Side-chain swaps in a minibinder for an FMN-binding glutamate synthase family protein

The target is an FMN-binding glutamate synthase family protein, or possibly one domain of it: MSPWRMMNEWGVPRIELWTLLYQYLDKLVKKGKYIPDVAIASGITMEDQIFKGLALGAPYFKIVGMARAPLAAVMVGKTIGKTIDSDEIPVYIRRFGRTKSEIFVTATELQRKFGDKFDSIPTSAIGLYTYMKRLEQGLKQLMCGARKFALEYITRDDIASLTRKLAEISGIRYIMDCDKEEAEKILDD

The starting binder: GYYLFVSDLGDFVILALIDDDDVSRLFFAVFPKSDLPRIRRDVLRDFGLSPDDFFEFDDDDIIFPRN

Predicted structure:
Amino acid sequence: MSPWRMMNEWGVPRIELWTLLYQYLDKLVKKGKYIPDVAIASGITMEDQIFKGLALGAPYFKIVGMARAPLAAVMVGKTIGKTIDSDEIPVYIRRFGRTKSEIFVTATELQRKFGDKFDSIPTSAIGLYTYMKRLEQGLKQLMCGARKFALEYITRDDIASLTRKLAEISGIRYIMDCDKEEAEKILDD
Amino acid sequence: GYYLFVSDLGDFVILALIDDDDVSRLFFAVFPKSDLPRIRRDVLRDFGLSPDDFFEFDDDDIIFPRN
Repeated sequence: MSPWRMMNEWGVPRIELWTLLYQYLDKLVKKGKYIPDVAIASGITMEDQIFKGLALGAPYFKIVGMARAPLAAVMVGKTIGKTIDSDEIPVYIRRFGRTKSEIFVTATELQRKFGDKFDSIPTSAIGLYTYMKRLEQGLKQLMCGARKFALEYITRDDIASLTRKLAEISGIRYIMDCDKEEAEKILDD
Repeated sequence: GYYLFVSDLGDFVILALIDDDDVSRLFFAVFPKSDLPRIRRDVLRDFGLSPDDFFEFDDDDIIFPRN
């Protein structure tokens, strides 16, 4: 799934809503008002969506909540556990192995830490942990690529709008306008 | 039972909490590491959990002898 496709899947009303929230929070801060911790959620499944959401509302969006993708990972882990117990392992799982310790990529790590207690960890929890570690790796790669090593350092300038309409709605610069300025900065190094 | 995961990504964390008996009771979020003590406390309070009510995974406690 490409990052540009995911932006389109969010749709204009969501970007519009989050932009209005950003603008409202910005007005409150400029008036010296307290703002609450702001969490964004809804339809976030991948690390690039996390980064884009934080950047769109920077510096006020600080928390990214997720539900559907983590829940899907839990349910897949639960299904794998039932499949192992029934000894009816589908072809798409069988290539990874037949047991809890063979199927989950994180199993070796968890076995080393927990020893005998690993057997008591339900496959639902292992599925979620595996998703979390995959997301962690993707986030590390994105943050390193953007030369940002803390969430507080992400700015609205770290993303660009793919169309002039999105630039108008969001206040995020159109990508062709951003590329000219950034190329000039790199050449001046 | 309840399972709490913390992934330490340097300046931010992923916190996940699941009741494996009722998966609709799930918390999953990414936020600055400096907020972890407060958000973890608030999540545990909202779930009605004391320290003995869950199994916790913490990346800072994980030892990887040869990965």

Every structure and binding outcome here was computed, and none was measured.

The first mutant carried A16T, at a binder strand position where alanine only grazed target L128. Predicted binding was much weaker than for the starting design, which remained the reference, the design to beat. The mutant could not be placed reliably on the target. Threonine is branched and partly polar, and may have fitted poorly beside this hydrophobic surface.

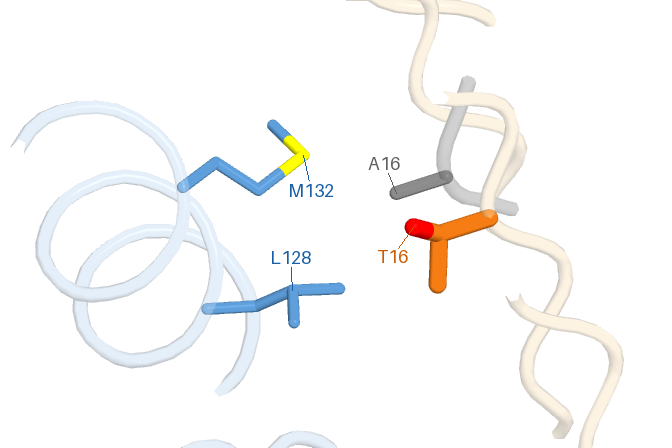
A16T near target L128 and M132, with the old side chain in gray, the new one in orange and target residues in blue. In every panel, a dashed line is a polar contact in that particular model; the text counts only contacts that most of the models share.

The next mutant combined F12N and F28P. Binder F12 lay against target L139, M143 and L151, while F28 made a backbone hydrogen bond to target M66 and nestled among M66, P70, L128, Y131, M132 and L135. This was expected to be a far weaker binder, with no dependable bound structure. Both swaps removed a ring from a hydrophobic patch, and proline also lacks the backbone NH used in strand pairing, so either could have been responsible.

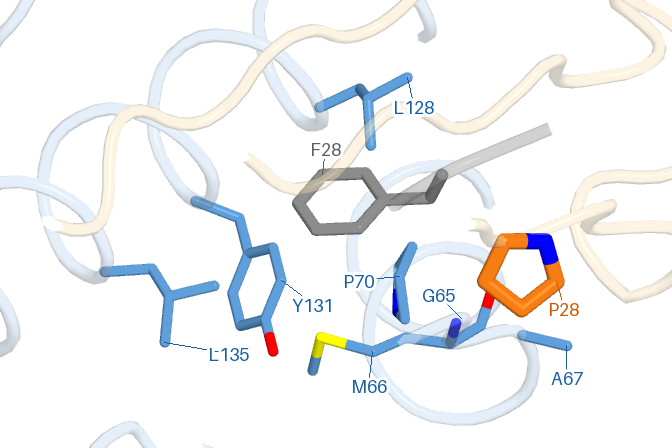
F28P laid onto the earlier design's pose, near target M66, P70, L128, Y131 and L135.

F31L changed a binder strand residue that rested on target I63. Predicted binding became much stronger, and this mutant became the reference. Leucine kept the I63 contact, while farther away binder I62 gained target Y129 and binder F64 gained target F114 and I121. The smaller side chain may have let the binder settle differently, though the local contacts did not explain the gain.

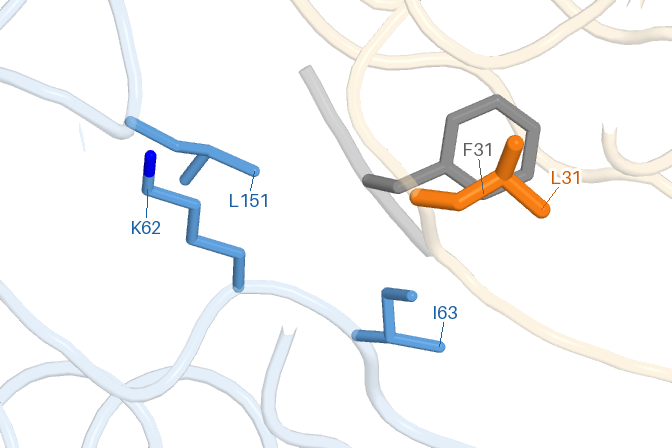
F31L beside target K62, I63 and L151.

Y3F and F28Y came next, removing a hydroxyl from the binder ring that touched target P122 and adding one to the ring lodged between target M66 and L135. The result was much weaker predicted binding, and the complex could not be modelled with confidence. Burying a hydroxyl at position 28 could have been costly, but Y3F was not tested separately.

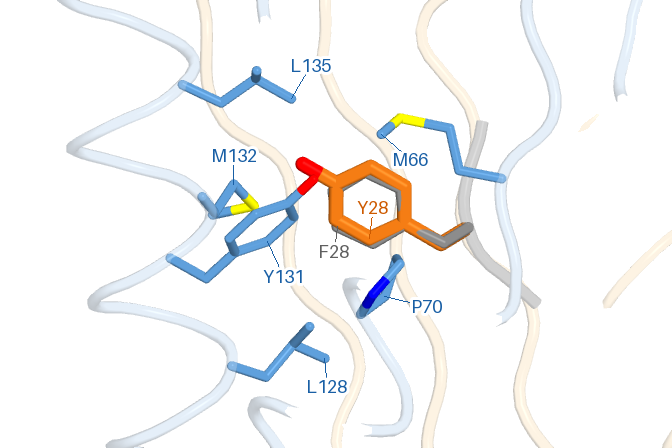
F28Y among target M66, P70, L128, Y131, M132 and L135.

I62R put a charge on a binder loop where isoleucine touched target F114, I121 and Y129. The mutant was expected to be a weaker binder. Arginine found no lasting partner, and binder F64 also lost target F114 and I121, suggesting that the isoleucine helped anchor this stretch to a hydrophobic patch.

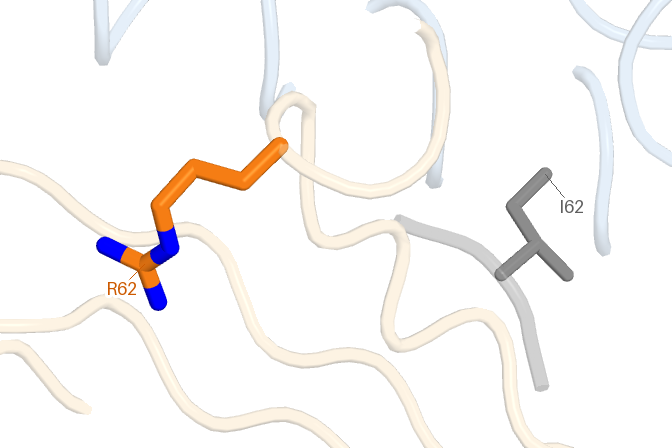
I62R, with the old binder laid onto the new pose and no target residue close enough to be drawn.

Y3V, I18N and A29G altered three binder strands. Y3 touched target P122, I18 touched target A125, and A29 brushed target I63, V64 and G65. Predicted binding was far weaker, and no trustworthy arrangement emerged. Lost hydrophobic surface and a strand loosened by glycine were both plausible causes.

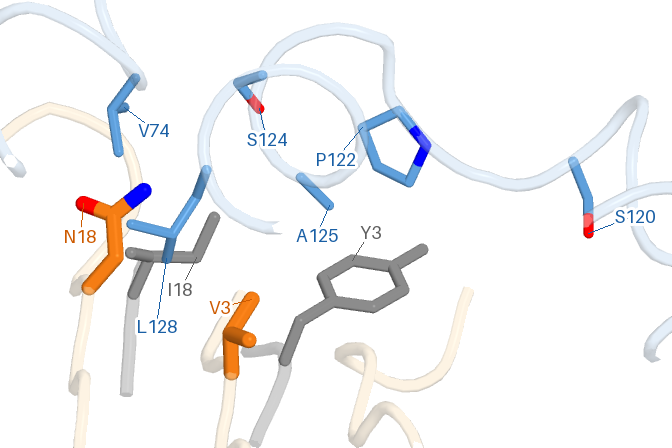
I18N and Y3V near target V74, P122, S124, A125 and L128.

L26Y and V30I enlarged two residues on one binder strand, where L26 met target P70 and the V30 backbone was hydrogen bonded to target V64. This pair was expected to make a much weaker binder. Tyrosine traded P70 for target A67, while isoleucine kept the hydrogen bond and added side-chain contact with target I50 and V64. The extra bulk may have crowded the paired strands.

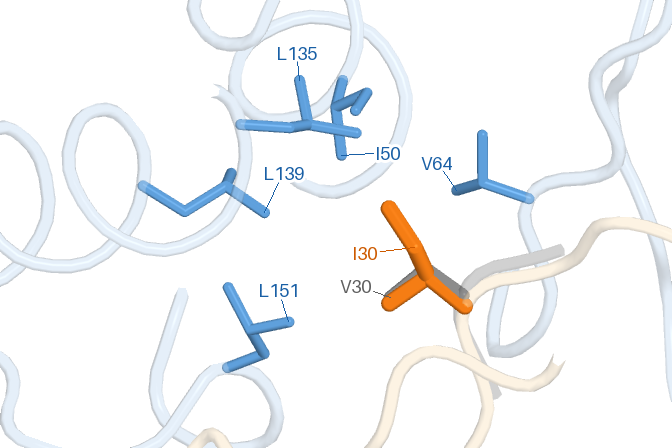
V30I near target I50, V64, L135, L139 and L151.

The following mutant carried F12S, L26M and V30A. In the reference, binder F12 touched target L151, L26 touched P70, and V30 paired with V64. Predicted binding was again much weaker. Serine hydrogen bonded to the target L151 backbone, methionine spread over target A67, P70 and L71, and alanine preserved the strand pairing. These contacts perhaps could not repay the hydrophobic bulk lost at positions 12 and 30.

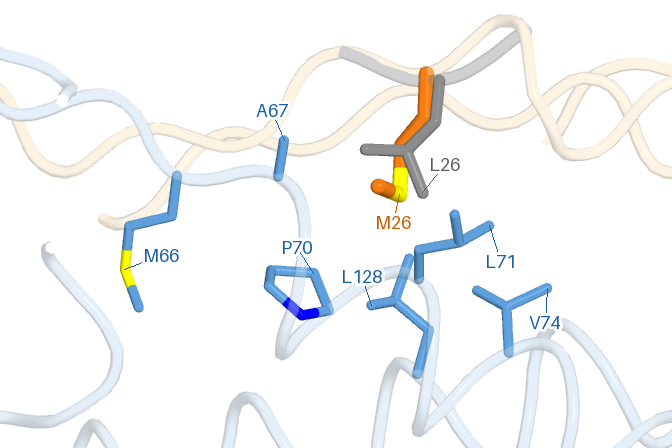
L26M near target A67, P70, L71 and V74.

I18F, D35L and I39V were tried together. Binder I18 touched target A125, while on the binder helix D35 sat near the like charge of target D37 and I39 skimmed target I63. The mutant was expected to be a stronger binder and became the reference. F18 reached target V74, S124, A125 and L128, L35 lay against target D37 and I63, and V39 stayed marginal. Binder D11 also gained a backbone hydrogen bond to target L151. Relief of charge repulsion or broader packing may have helped, but no swap was isolated.

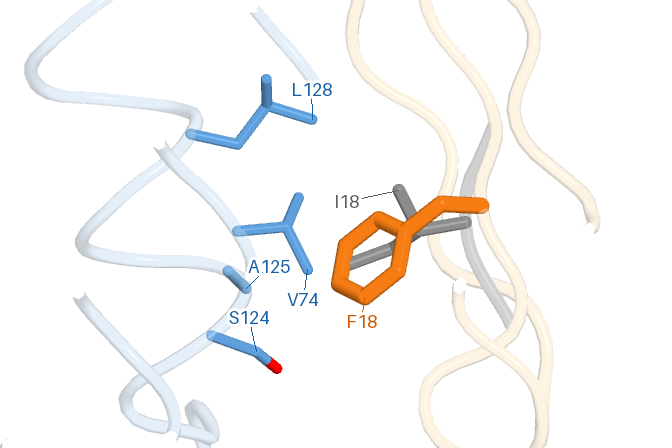
I18F beside target V74, S124, A125 and L128.

S7L and L9T changed binder residues facing target E136, which S7 scarcely reached and L9 leaned against. Predicted binding grew stronger, making this the new reference. L7 lay across target M132, K133 and E136, while T9 kept the E136 contact and made a backbone hydrogen bond to target K140. Leucine plausibly covered the nonpolar stems of the charged side chains, although either swap could have supplied the gain.

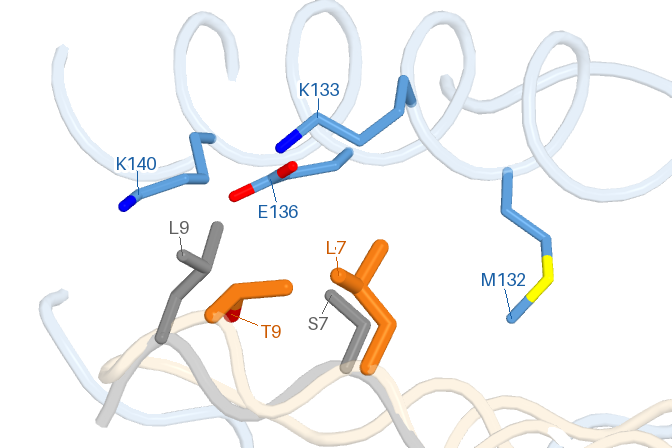
S7L and L9T beside target M132, K133, E136 and K140.

Next came F18W and L26I, replacing the binder ring over target V74, S124, A125 and L128 and the leucine on target P70. Together they gave weaker predicted binding. Tryptophan lost S124, while isoleucine added target A67, L71 and L128. Binder L7, I14 and D20 lost contacts elsewhere, so the new shapes may have nudged the sheet out of position.

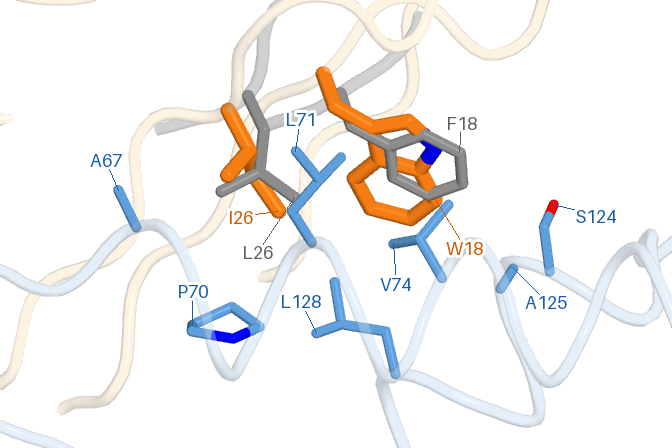
F18W and L26I near target A67, P70, L71, V74, S124, A125 and L128.

In the mutant with L7I and D20L, the first swap reshaped the binder leucine on target M132, K133 and E136. The second replaced a loop aspartate that touched target P122, hydrogen bonded to S124, and held K78 by a salt bridge and a backbone hydrogen bond. The mutant was expected to be a weaker binder. I7 kept its predecessor's partners and added target Y129, but L20 retained only P122. Loss of the polar bonds was the likelier cause, though it was not tested alone.

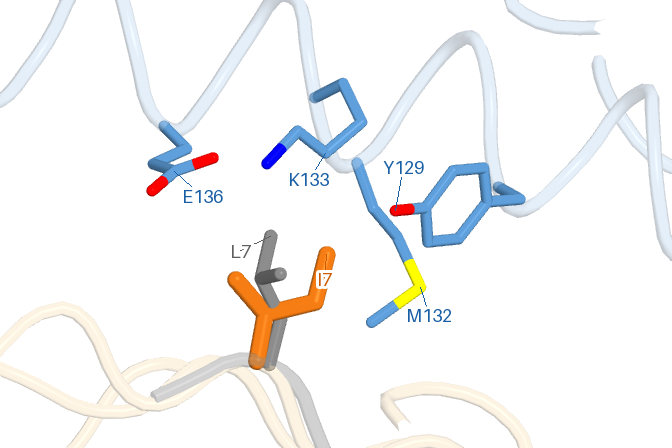
L7I beside target Y129, M132, K133 and E136.

D61E lengthened a binder loop residue that formed a salt bridge with target K113, hydrogen bonded to Y129 and lay near the like-charged E109. Predicted binding was essentially unchanged, and the reference stayed. Glutamate reproduced these interactions, so either acid seemed to serve.

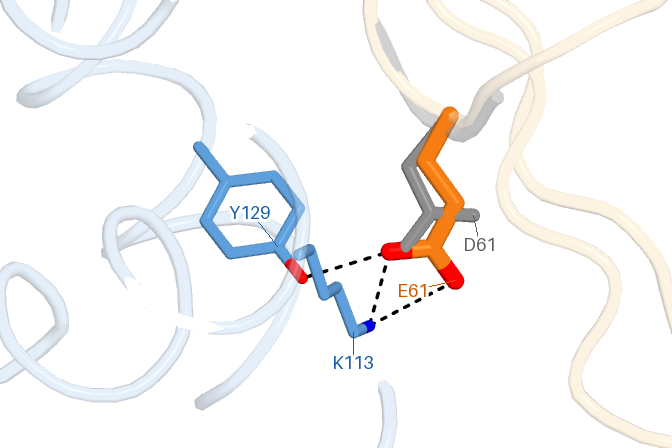
D61E beside target K113 and Y129.

F18I restored the original binder residue in place of the ring touching target V74, S124, A125 and L128. It made little difference to predicted binding, and F18 was retained. Isoleucine reached all of these except L128, suggesting that the earlier gain from I18F, D35L and I39V did not depend on the ring.

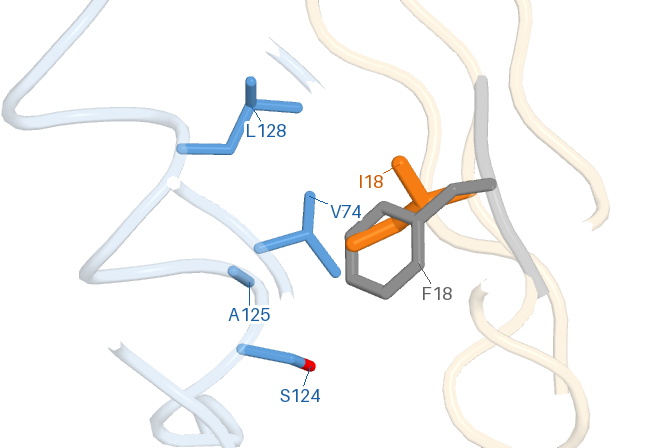
F18I near target V74, S124, A125 and L128.

L35R and E56Q replaced the binder leucine against target D37 and I63 and the glutamate paired with target K117. Predicted binding held about level, so neither was kept. Arginine formed a salt bridge with D37 but lost I63 and approached the positive target K62, while glutamine hardly reached K117. Gains and losses may have cancelled.

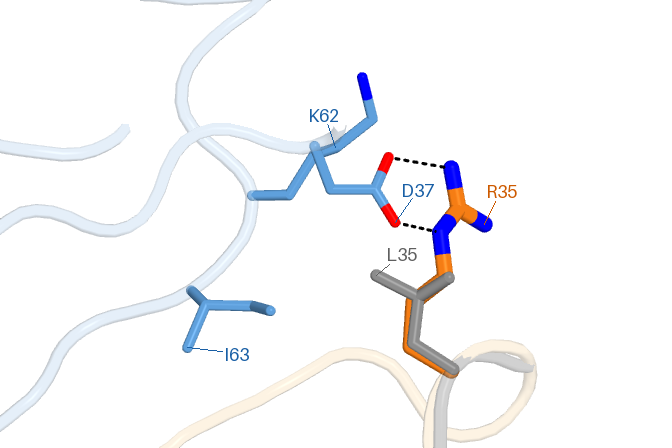
L35R near target D37, K62 and I63.

F12Y, L26I and F64A were then combined. Binder F12 touched target E136, L139, K140, M143 and L151, binder L26 touched P70, and binder F64 covered F114, S120 and I121. This mutant was expected to be a weaker binder. Y12 kept the hydrophobic partners and hydrogen bonded to the target backbone at E136 and K140, and I26 stayed on P70, but A64 made no consistent contact. Losing that ring was a plausible cause, although binder F57 moved onto target F114 and I121 and the other swaps may have contributed.

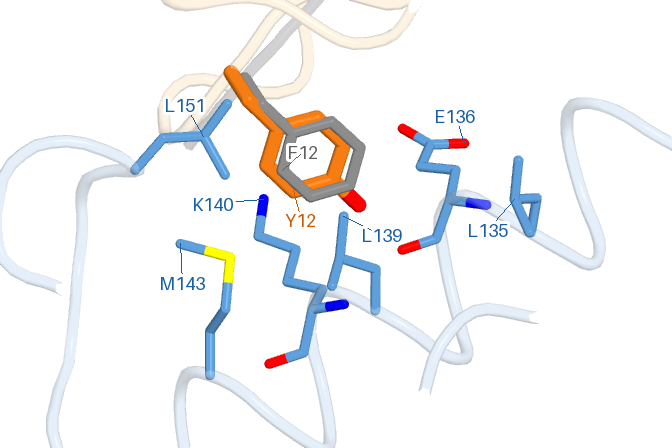
F12Y among target L135, E136, L139, K140, M143 and L151.

L26K put a charge in place of the binder leucine on target P70. Predicted binding was much the same, and leucine was kept. Lysine lay along target A67 and L71 instead, probably using its hydrocarbon stem. This tolerance hinted that the partner swaps mattered in the earlier mutants at position 26.

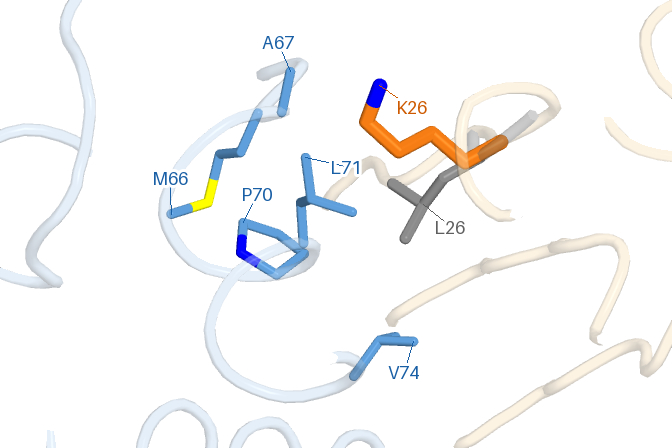
L26K near target A67, P70, L71 and V74.

The best design combined S7L, L9T, I18F, F31L, D35L and I39V. It had a confidently modelled interface and was expected to be a far stronger binder than the starting design.

Its sequence: GYYLFVLDTGDFVILALFDDDDVSRLFFAVLPKSLLPRVRRDVLRDFGLSPDDFFEFDDDDIIFPRN

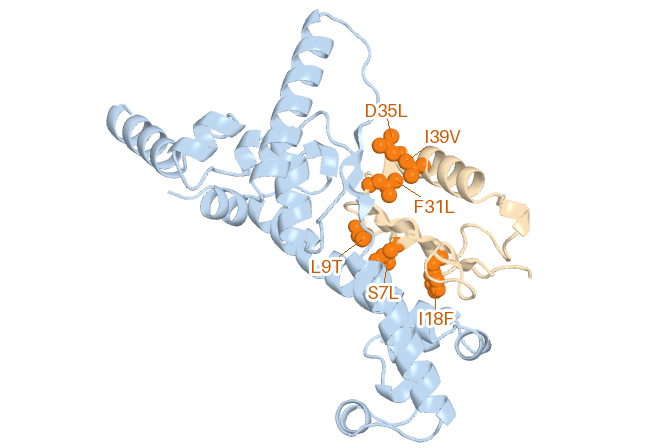
The final complex, with the target in pale blue, the binder in pale orange and side chains that differ from the start as orange spheres.

Overall, the predictions favored a binder strand paired with target V64 and M66 through V30 and F28, with hydrophobic side chains on the neighboring helices. These included binder F28 in the pocket around target L128, M132 and L135, F12 against L139, M143 and L151, and I62 and F64 over F114 and I121. Leucine was clearly preferred to phenylalanine at binder position 31, while position 18 accepted phenylalanine or isoleucine. L7 with T9 suited the surface around target E136. At the rim, the favored design placed acids at binder positions 20 and 61, opposite target K78 and K113, and no longer had one at position 35, beside target D37.

The clearest swaps to avoid were threonine at binder position 16 and arginine at 62. Mutants that changed Y3, F12, D20, F28, V30 or F64 also had weaker predicted binding, though always with other swaps present, and adding contacts was no assurance of improvement.